Student: What are the two proteins?

Tutor: The target is the response regulator TodT from Paraburkholderia, possibly just one domain of it: MVTAPFVSIVDDDESVRLATASLIRSLGWSAQVYASADAFLRSNACVSTACVVCDIQMPGMTGLEMQAQLIANGMRLPIIFVTAFPSDATRRRASENGARYFLHKPIDAAEFTRCLQSILGSGETR

The starting design is an 87-residue minibinder: MREEIERLMKRLVEELEKVDPEVAQKHEVARRNFAAGNVPAKKAANFMKKNLADFIKKYPDAPNFDEIKALFEELIALLEILAKQEQ

Predicted structure:
């Protein structure tokens, strides 16, 4: 049965949120946007989220702190991190906590599409 | 118990597709997340409670309203039991 996976986008930059959502919707998937990690964590959408696309550097709670909070709450959602400020330490921490992909801003549409397709179209259900 | 919950979630998706395919798709993602162990039972229970309230408000006249409502209620009860075991 065909599904329209829901991708949750967490980024404090409105232009990035809208552009990312537009790209995801152009691929035929659903997208919901959140301006902060806290807004996402308080939403009930976590349960119906197939993949999270999350900025690392955000005011308040960072993307890595959000990942840690999801894990502490028993959540194991697939995460693609995006960042304008990549570092080996940040990449390693994201990977150790199970992030699926770590991408640099500005987001390359072809690379992003391949990452989403791997997560959403791979048939990885349990 | 988990297998019963998953079976009921699948039935709920099938019945919701007759009413609102977008809502059904949301529940299919939730079913897959639960089956994969990606979400704890307490979160799944709270999700079902909120979506039951939304369903009752939005589709009180659906031909299969009683069956959908019963599926939600049974799922909530089972998920609450499982959530207590997960504590």
């Amino acid at each position: 049965m065909v599904t329209a996976p829901f991708v949750s986008i967490v980024d404090d930059d409105e232009s990035v949120r809208l552009a990312t959502a537009s790209l995801i919707r152009s691929l035929g998937w659903s997208a919901q946007v959140y301006a902060s990690a806290d807004a996402f964590l308080r939403s009930n959408a976590c349960v119906s989220t197939a993949c999270v696309v999350c900025d690392i550097q955000m005011p308040g709670m960072t993307g890595l702190e959000m990942q840690a909070q999801l894990i502490a709450n028993g959540m194991r959602l697939p995460i693609i991190f995006v960042t304008a400020f990549p570092s080996d330490a940040t990449r390693r921490r994201a990977s150790e906590n199970g992030a699926r992909y770590f991408l640099h801003k500005p987001i390359d549409a072809a690379e992003f599409t391949r990452c989403l397709q791997s997560i959403l179209g791979s048939g990885e259900t349990r | 118990m988990r297998e019963e919950i998953e079976r009921l979630m699948k039935r709920l998706v099938e019945e919701l597709e007759k009413v609102d395919p977008e809502v059904a798709q949301k529940h299919e993602v939730a079913r897959r997340n639960f089956a994969a162990g990606n979400v704890p039972a307490k979160k799944a229970a709270n999700f079902m409670k909120k979506n039951l309230a939304d369903f009752i408000k939005k589709y009180p006249d659906a031909p299969n309203f009683d069956e959908i409502k019963a599926l939600f209620e049974e799922l909530i009860a089972l998920l609450e039991i499982l959530a207590k075991q997960e504590q």

Student: Where do they meet?

Tutor: The binder's second and third helices and the loop between them face the target's N-terminus through Phe6, its stretch from Asn44 to Thr49, and its loop around Met75 and Arg76. All structures and binding outcomes here are computed predictions, not measurements.

Student: In the first trial, will Phe47His let the binder engage the target more strongly?

Tutor: No, less strongly, by prediction. Phe47, on the binder's third helix, rests against target Asn44, Val47 and Ser48. With histidine there is no reliable bound structure. A smaller, more polar ring probably covers this patch less well.

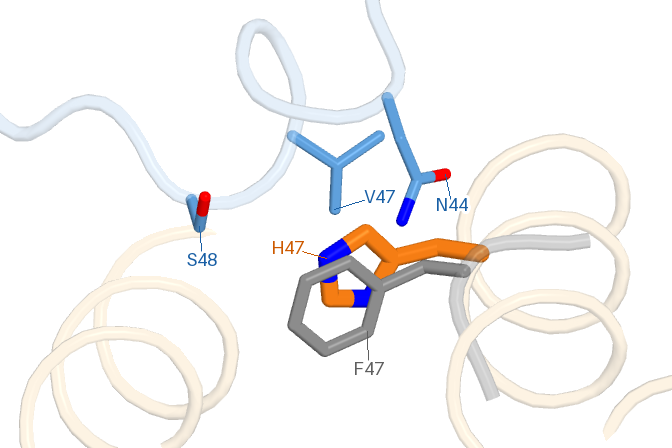
Phe47His beside target Asn44, Val47 and Ser48, with the old side chain gray, the new one orange and target residues blue. Only one of the repeated predictions is pictured each time, with dashes for its possible hydrogen bonds; the description keeps to bonds found in a majority of the models.

Student: Would the Val29Gly variant outcompete the starting design?

Tutor: Plausibly it would, the predictions say, and it becomes the current lead. On the second helix, valine presses against target Ser48, Thr49 and Ala50, whereas glycine only grazes Val47 and Ser48. Binder Gln25 gains a hydrogen bond to target Ser30 and binder Lys43 reaches target Asn73, though some packing on target Phe6 and Val47 goes. Removing the side chain may let the helix settle better.

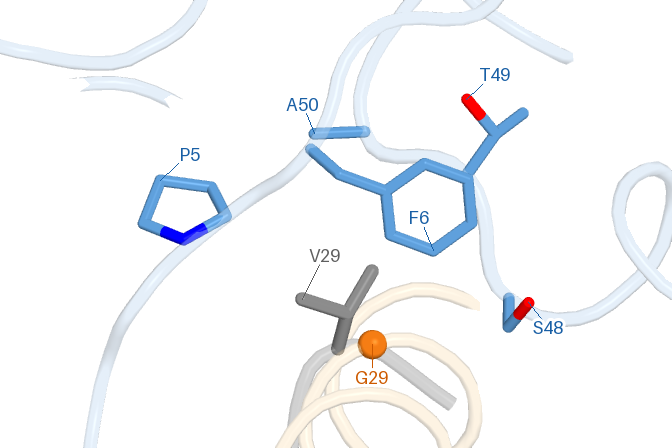
Val29Gly with target Pro5, Phe6, Ser48, Thr49 and Ala50.

Student: Does Glu17Asp render the binder less effective?

Tutor: No, it is predicted to be equally effective, so the lead stays. Glu17, on the first helix, only brushes target Val2, and the shorter aspartate has no lasting contact. There seems little to lose here.

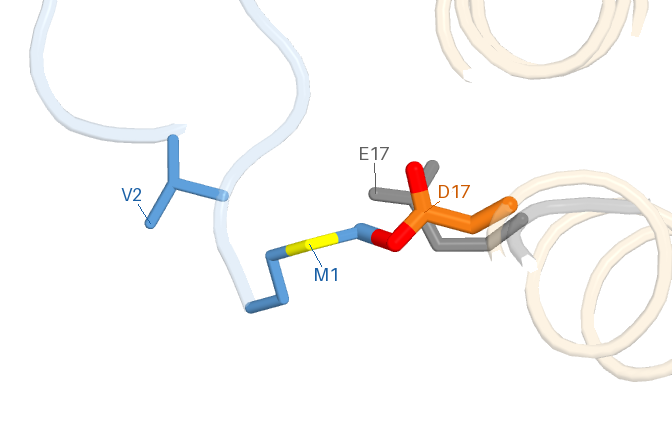
Glu17Asp with target Met1 and Val2.

Student: Will Ala30Glu strengthen the binder's hold?

Tutor: No, the modelled hold is weaker. This second-helix alanine just skims target Val47 and Ser48. Glutamate lies against both, while binder Lys43 loses target Met75. A charge beside a nonpolar valine may cost more than the added contact returns.

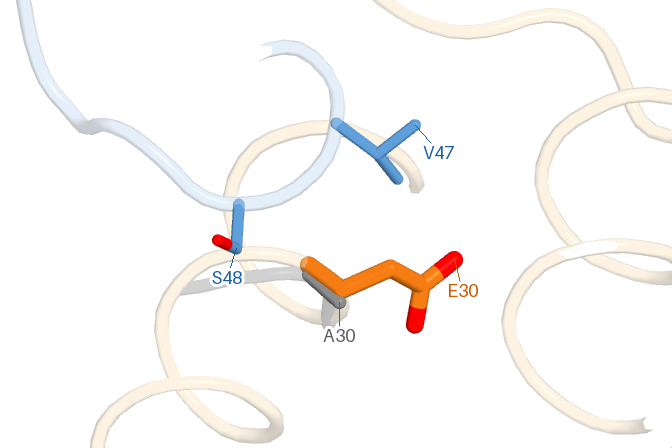
Ala30Glu with target Val47 and Ser48.

Student: Would Asn33Phe/Asn38Leu outcompete the current lead?

Tutor: No, it is expected to lose badly. Asn33, on the second helix, hydrogen-bonds to the backbone of target Val47 and Thr49. Asn38, in the following loop, lies against target Arg76, their backbones hydrogen-bonded. The variant has no trustworthy placement. Neither new side chain can hydrogen-bond, but this trial cannot divide the blame.

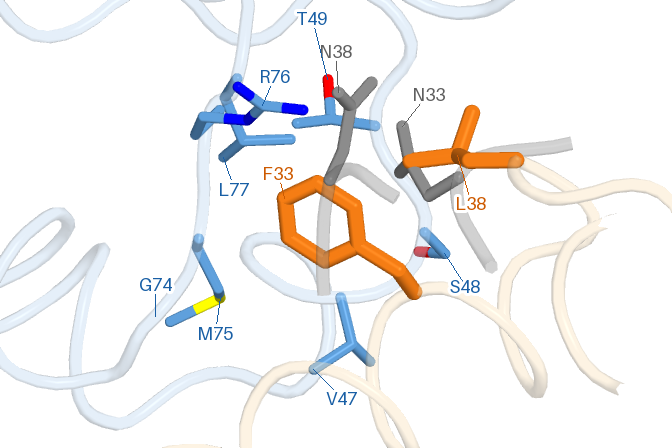
Asn33Phe/Asn38Leu with target Val47 to Thr49 and Gly74 to Leu77.

Student: Does Lys26Val make the binder less effective?

Tutor: No, it is predicted to be more effective, and the lead now carries Val29Gly/Lys26Val. The second-helix lysine only grazes target Phe6 and Ser48, while valine sits against target Asn44. Binder Asn51 gains a hydrogen bond to that asparagine, and binder Val39 regains target Val47. Binder Phe47 and Lys50 lose contact with target Ser48 and Asn44, respectively. A compact, uncharged side chain seems to fit better here.

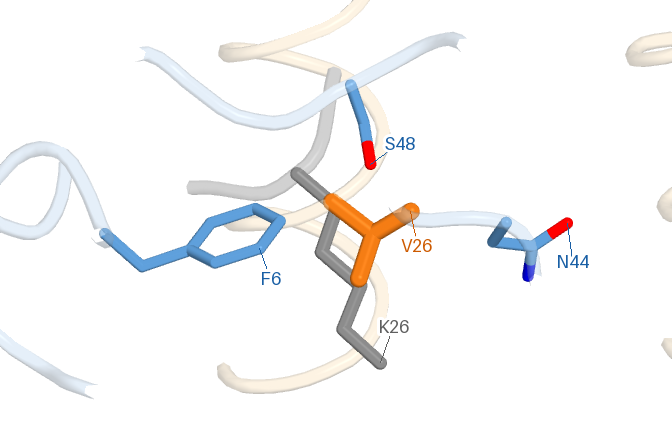
Lys26Val with target Phe6, Asn44 and Ser48.

Student: Will Ala30Leu let the binder engage more strongly?

Tutor: No, less strongly, according to the prediction. Alanine now rests on target Ser48, and leucine meets Val47 instead. Binder Val26 and Asn51 both lose target Asn44, and binder Val39 loses target Met75. Since a charged and a nonpolar replacement both fare worse, size is the likelier shared problem.

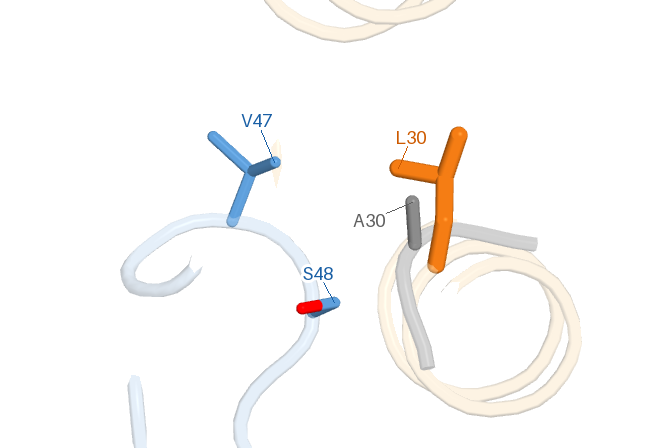
Ala30Leu with target Val47 and Ser48.

Student: Would Asn33Leu by itself beat the current lead?

Tutor: No, it is predicted to lose by a wide margin, and its position on the target becomes uncertain. Leucine is close to asparagine in size but cannot hydrogen-bond to the backbone of target Val47 and Thr49. That suggests the amide matters, and that losing it could suffice to explain the earlier double swap.

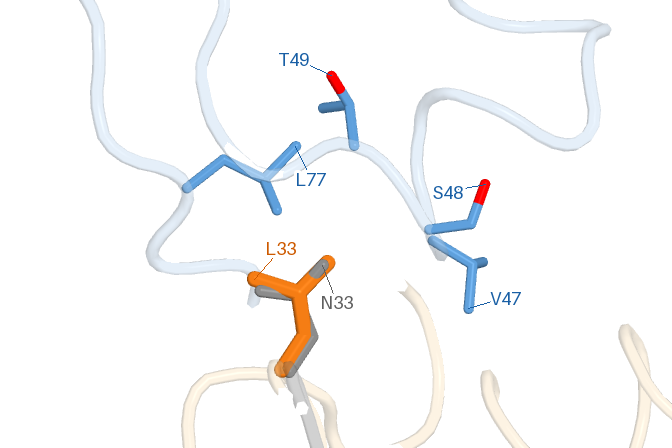
Asn33Leu, laid onto the earlier design's pose, with target Val47, Ser48, Thr49 and Leu77.

Student: Does Gly29Arg leave the binder less effective?

Tutor: Yes, far less effective in the prediction. Glycine sits just off target Val47 and Ser48, and arginine yields no dependable bound arrangement. With glycine also preferred over valine, the helix apparently passes too close to the target to welcome bulk.

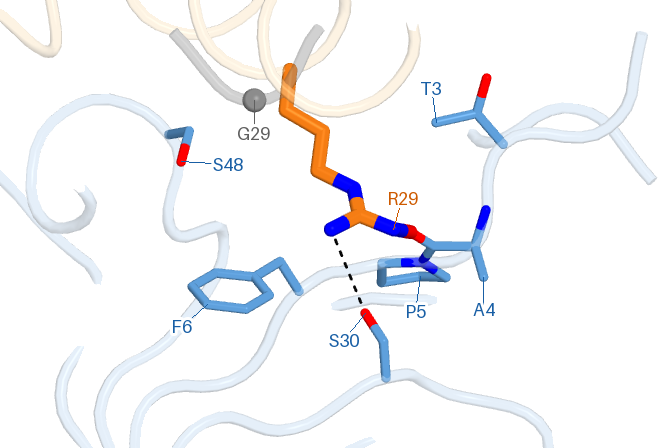
Gly29Arg with target Thr3 to Phe6, Ser30 and Ser48.

Student: Will Ala24Leu/Lys43Met tighten the binder's grip?

Tutor: Yes, the computed grip is stronger, and both swaps join the current lead. On the second helix, Ala24 has no stable contact, but leucine reaches target Thr3. On the third, methionine keeps lysine's contacts with target Asn73 and Met75 without the charge, which may suit that partly nonpolar surface. The backbone of binder Val26 also gains a hydrogen bond to target Ser48, binder Arg32 bonds to the backbone of target Thr3, and binder Pro40 meets target Met75. Neither swap can be credited alone.

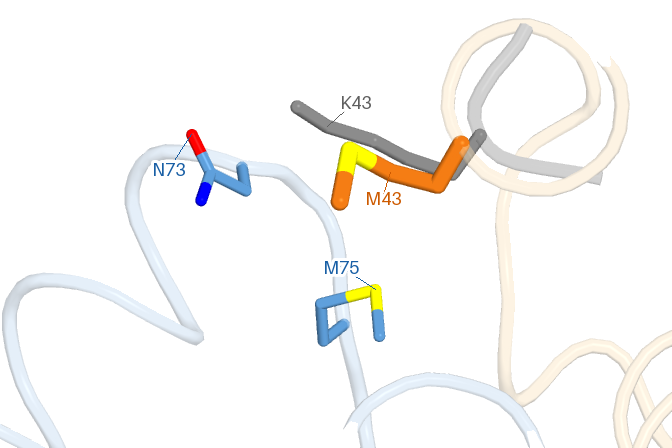
Lys43Met with target Asn73 and Met75.

Student: Would the Asn33Arg variant outcompete the current lead?

Tutor: No, it is expected to fall far behind. Arginine hydrogen-bonds to the backbone of target Cys46, Val47 and Arg76, but gives up Thr49. Binder Val26 loses target Asn44 and Ser48, and binder Arg32 loses target Thr3. So hydrogen bonding alone seems insufficient: asparagine's short reach probably lets the rest of the helix stay seated.

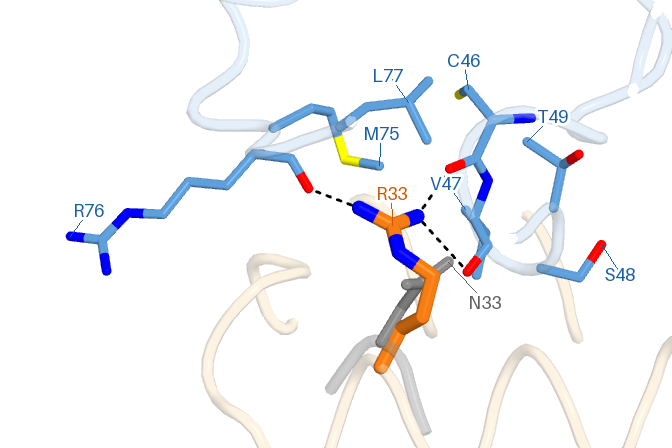
Asn33Arg with target Cys46 to Thr49 and Met75 to Leu77.

Student: Does Pro21Glu reduce the binder's effectiveness?

Tutor: No, predicted binding is about the same, and the lead keeps proline. Neither residue makes lasting contact with the target from this spot early in the second helix.

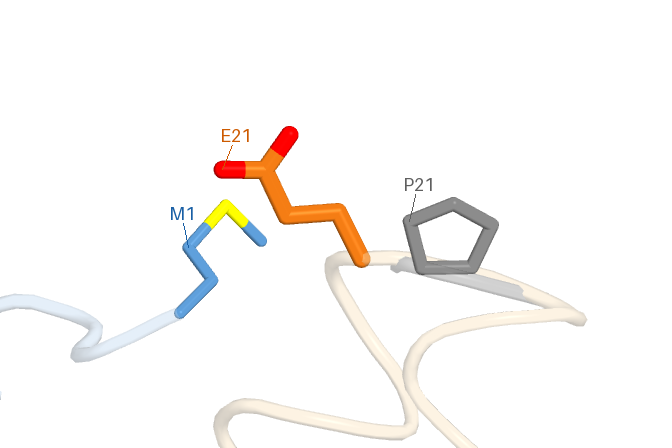
Pro21Glu with target Met1.

Student: Will Glu17Val let the binder engage more strongly?

Tutor: No, about as strongly in the model, so it is not kept. Glu17 now lies against target Met1, and valine loses that contact. As with aspartate, touching the target's very tip appears dispensable.

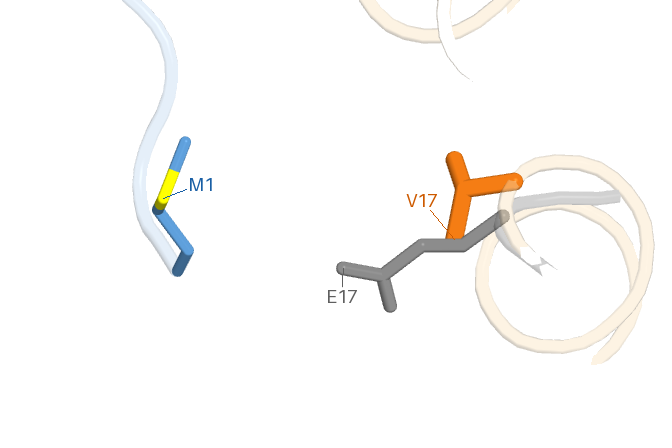
Glu17Val with target Met1.

Student: Would Gln25Arg/Phe55Leu outcompete the current lead?

Tutor: No, it would plausibly lose, going by the prediction. Gln25, on the second helix, hydrogen-bonds to target Ser30 and the backbone of Ala4, and leans on Phe6. Arginine keeps all that and adds packing on Ser30, but binder Val26 loses its bond to target Ser48. Position 55, on the third helix, stays off the target either way, though a smaller residue might loosen the binder's fold. Either swap could be responsible.

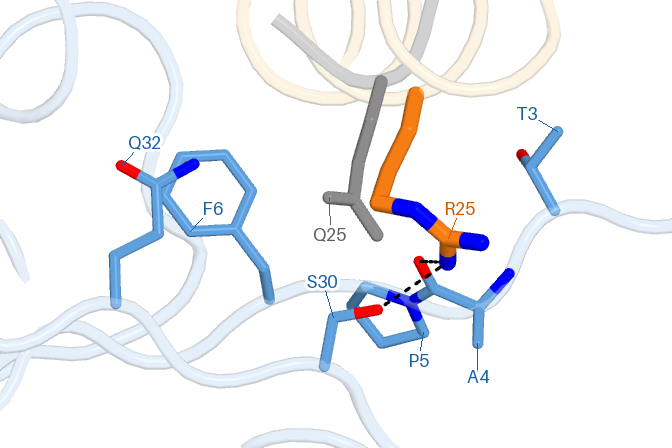
Gln25Arg with target Thr3 to Phe6, Ser30 and Gln32.

Student: Does Arg7Ser render the binder less effective?

Tutor: No, the two are predicted to be equally effective, and the lead is unchanged. This first-helix position lies away from the target with either side chain.

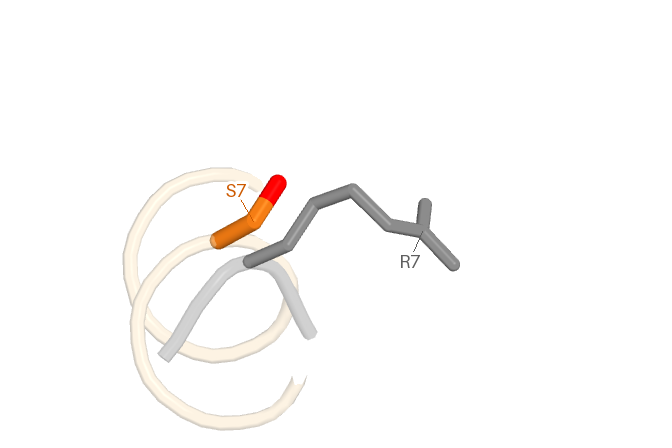
Arg7Ser, with no target residue close enough to be drawn.

Student: Will Asn38Gln give stronger engagement?

Tutor: No, the modelled strength is similar, so asparagine stays. Both residues lie against target Arg76 and keep the hydrogen bond to it. That bond joins backbone to backbone, which probably explains why a slightly longer amide changes little.

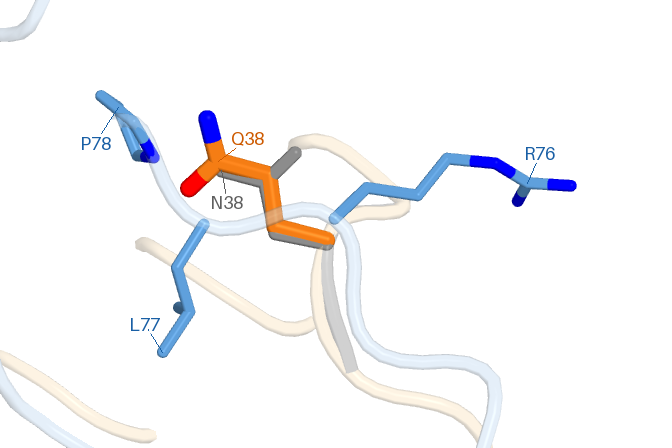
Asn38Gln with target Arg76, Leu77 and Pro78.

Student: Would Arg31Tyr/Arg32Met outcompete the current lead?

Tutor: No, it is predicted to lose heavily. On the second helix, Arg31 only brushes target Arg126, while Arg32 hydrogen-bonds to the backbone of target Thr3 and rests on Thr125. Neither replacement keeps a stable contact. Binder Glu28 gains a bond to target Thr3, but binder Val26 loses target Asn44 and Ser48, and binder Met43 loses target Asn73. Arg32 looks like the greater loss, although the swaps are not separated.

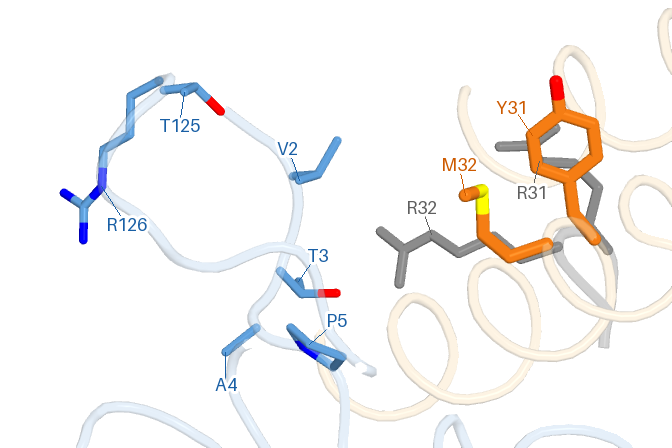
Arg31Tyr/Arg32Met with target Val2 to Pro5, Thr125 and Arg126.

Student: Which design is best overall?

Tutor: The one carrying Ala24Leu/Lys26Val/Val29Gly/Lys43Met. It is predicted to bind far better than the start, with a confidently modelled interface.

Its sequence is: MREEIERLMKRLVEELEKVDPEVLQVHEGARRNFAAGNVPAKMAANFMKKNLADFIKKYPDAPNFDEIKALFEELIALLEILAKQEQ

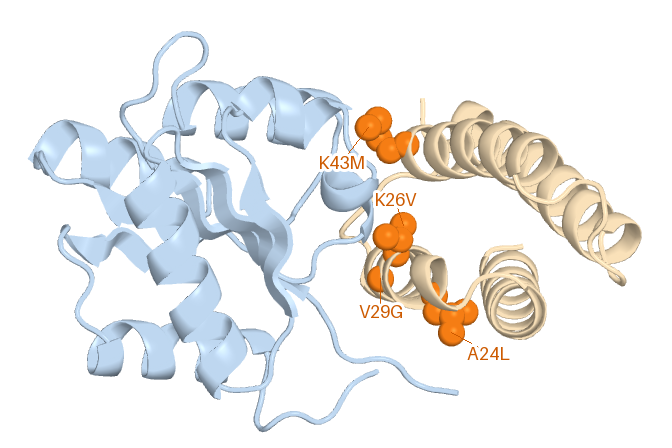
The whole final complex, with the target pale blue, the binder pale orange and the side chains that differ from the start as orange spheres.

Student: What does this target want from a binder?

Tutor: The predictions favor a second helix that lies close to target Val47 through Thr49. That means asparagine at binder position 33 to bond with the target's backbone, glycine at 29, a small residue such as alanine at 30, and compact valine at 26 beside target Asn44.

Around that center, they favor binder Phe47 over target Asn44 and Val47, with binder Asn51 bonding to Asn44. Binder Val39, Pro40 and Met43 supply nonpolar cover for target Met75, and either amide at binder position 38 preserves the backbone link to target Arg76. Toward the target's N-terminus, the best design uses Leu24 for packing and Gln25 and Arg32 for hydrogen bonds, though evidence for these, as for Met43, comes from paired swaps.

The swaps tried at binder positions 7, 17 and 21 make little predicted difference. The predictions argue against bulk at 29 or 30, histidine at 47, and nonpolar or long replacements for Asn33, even one that forms new hydrogen bonds.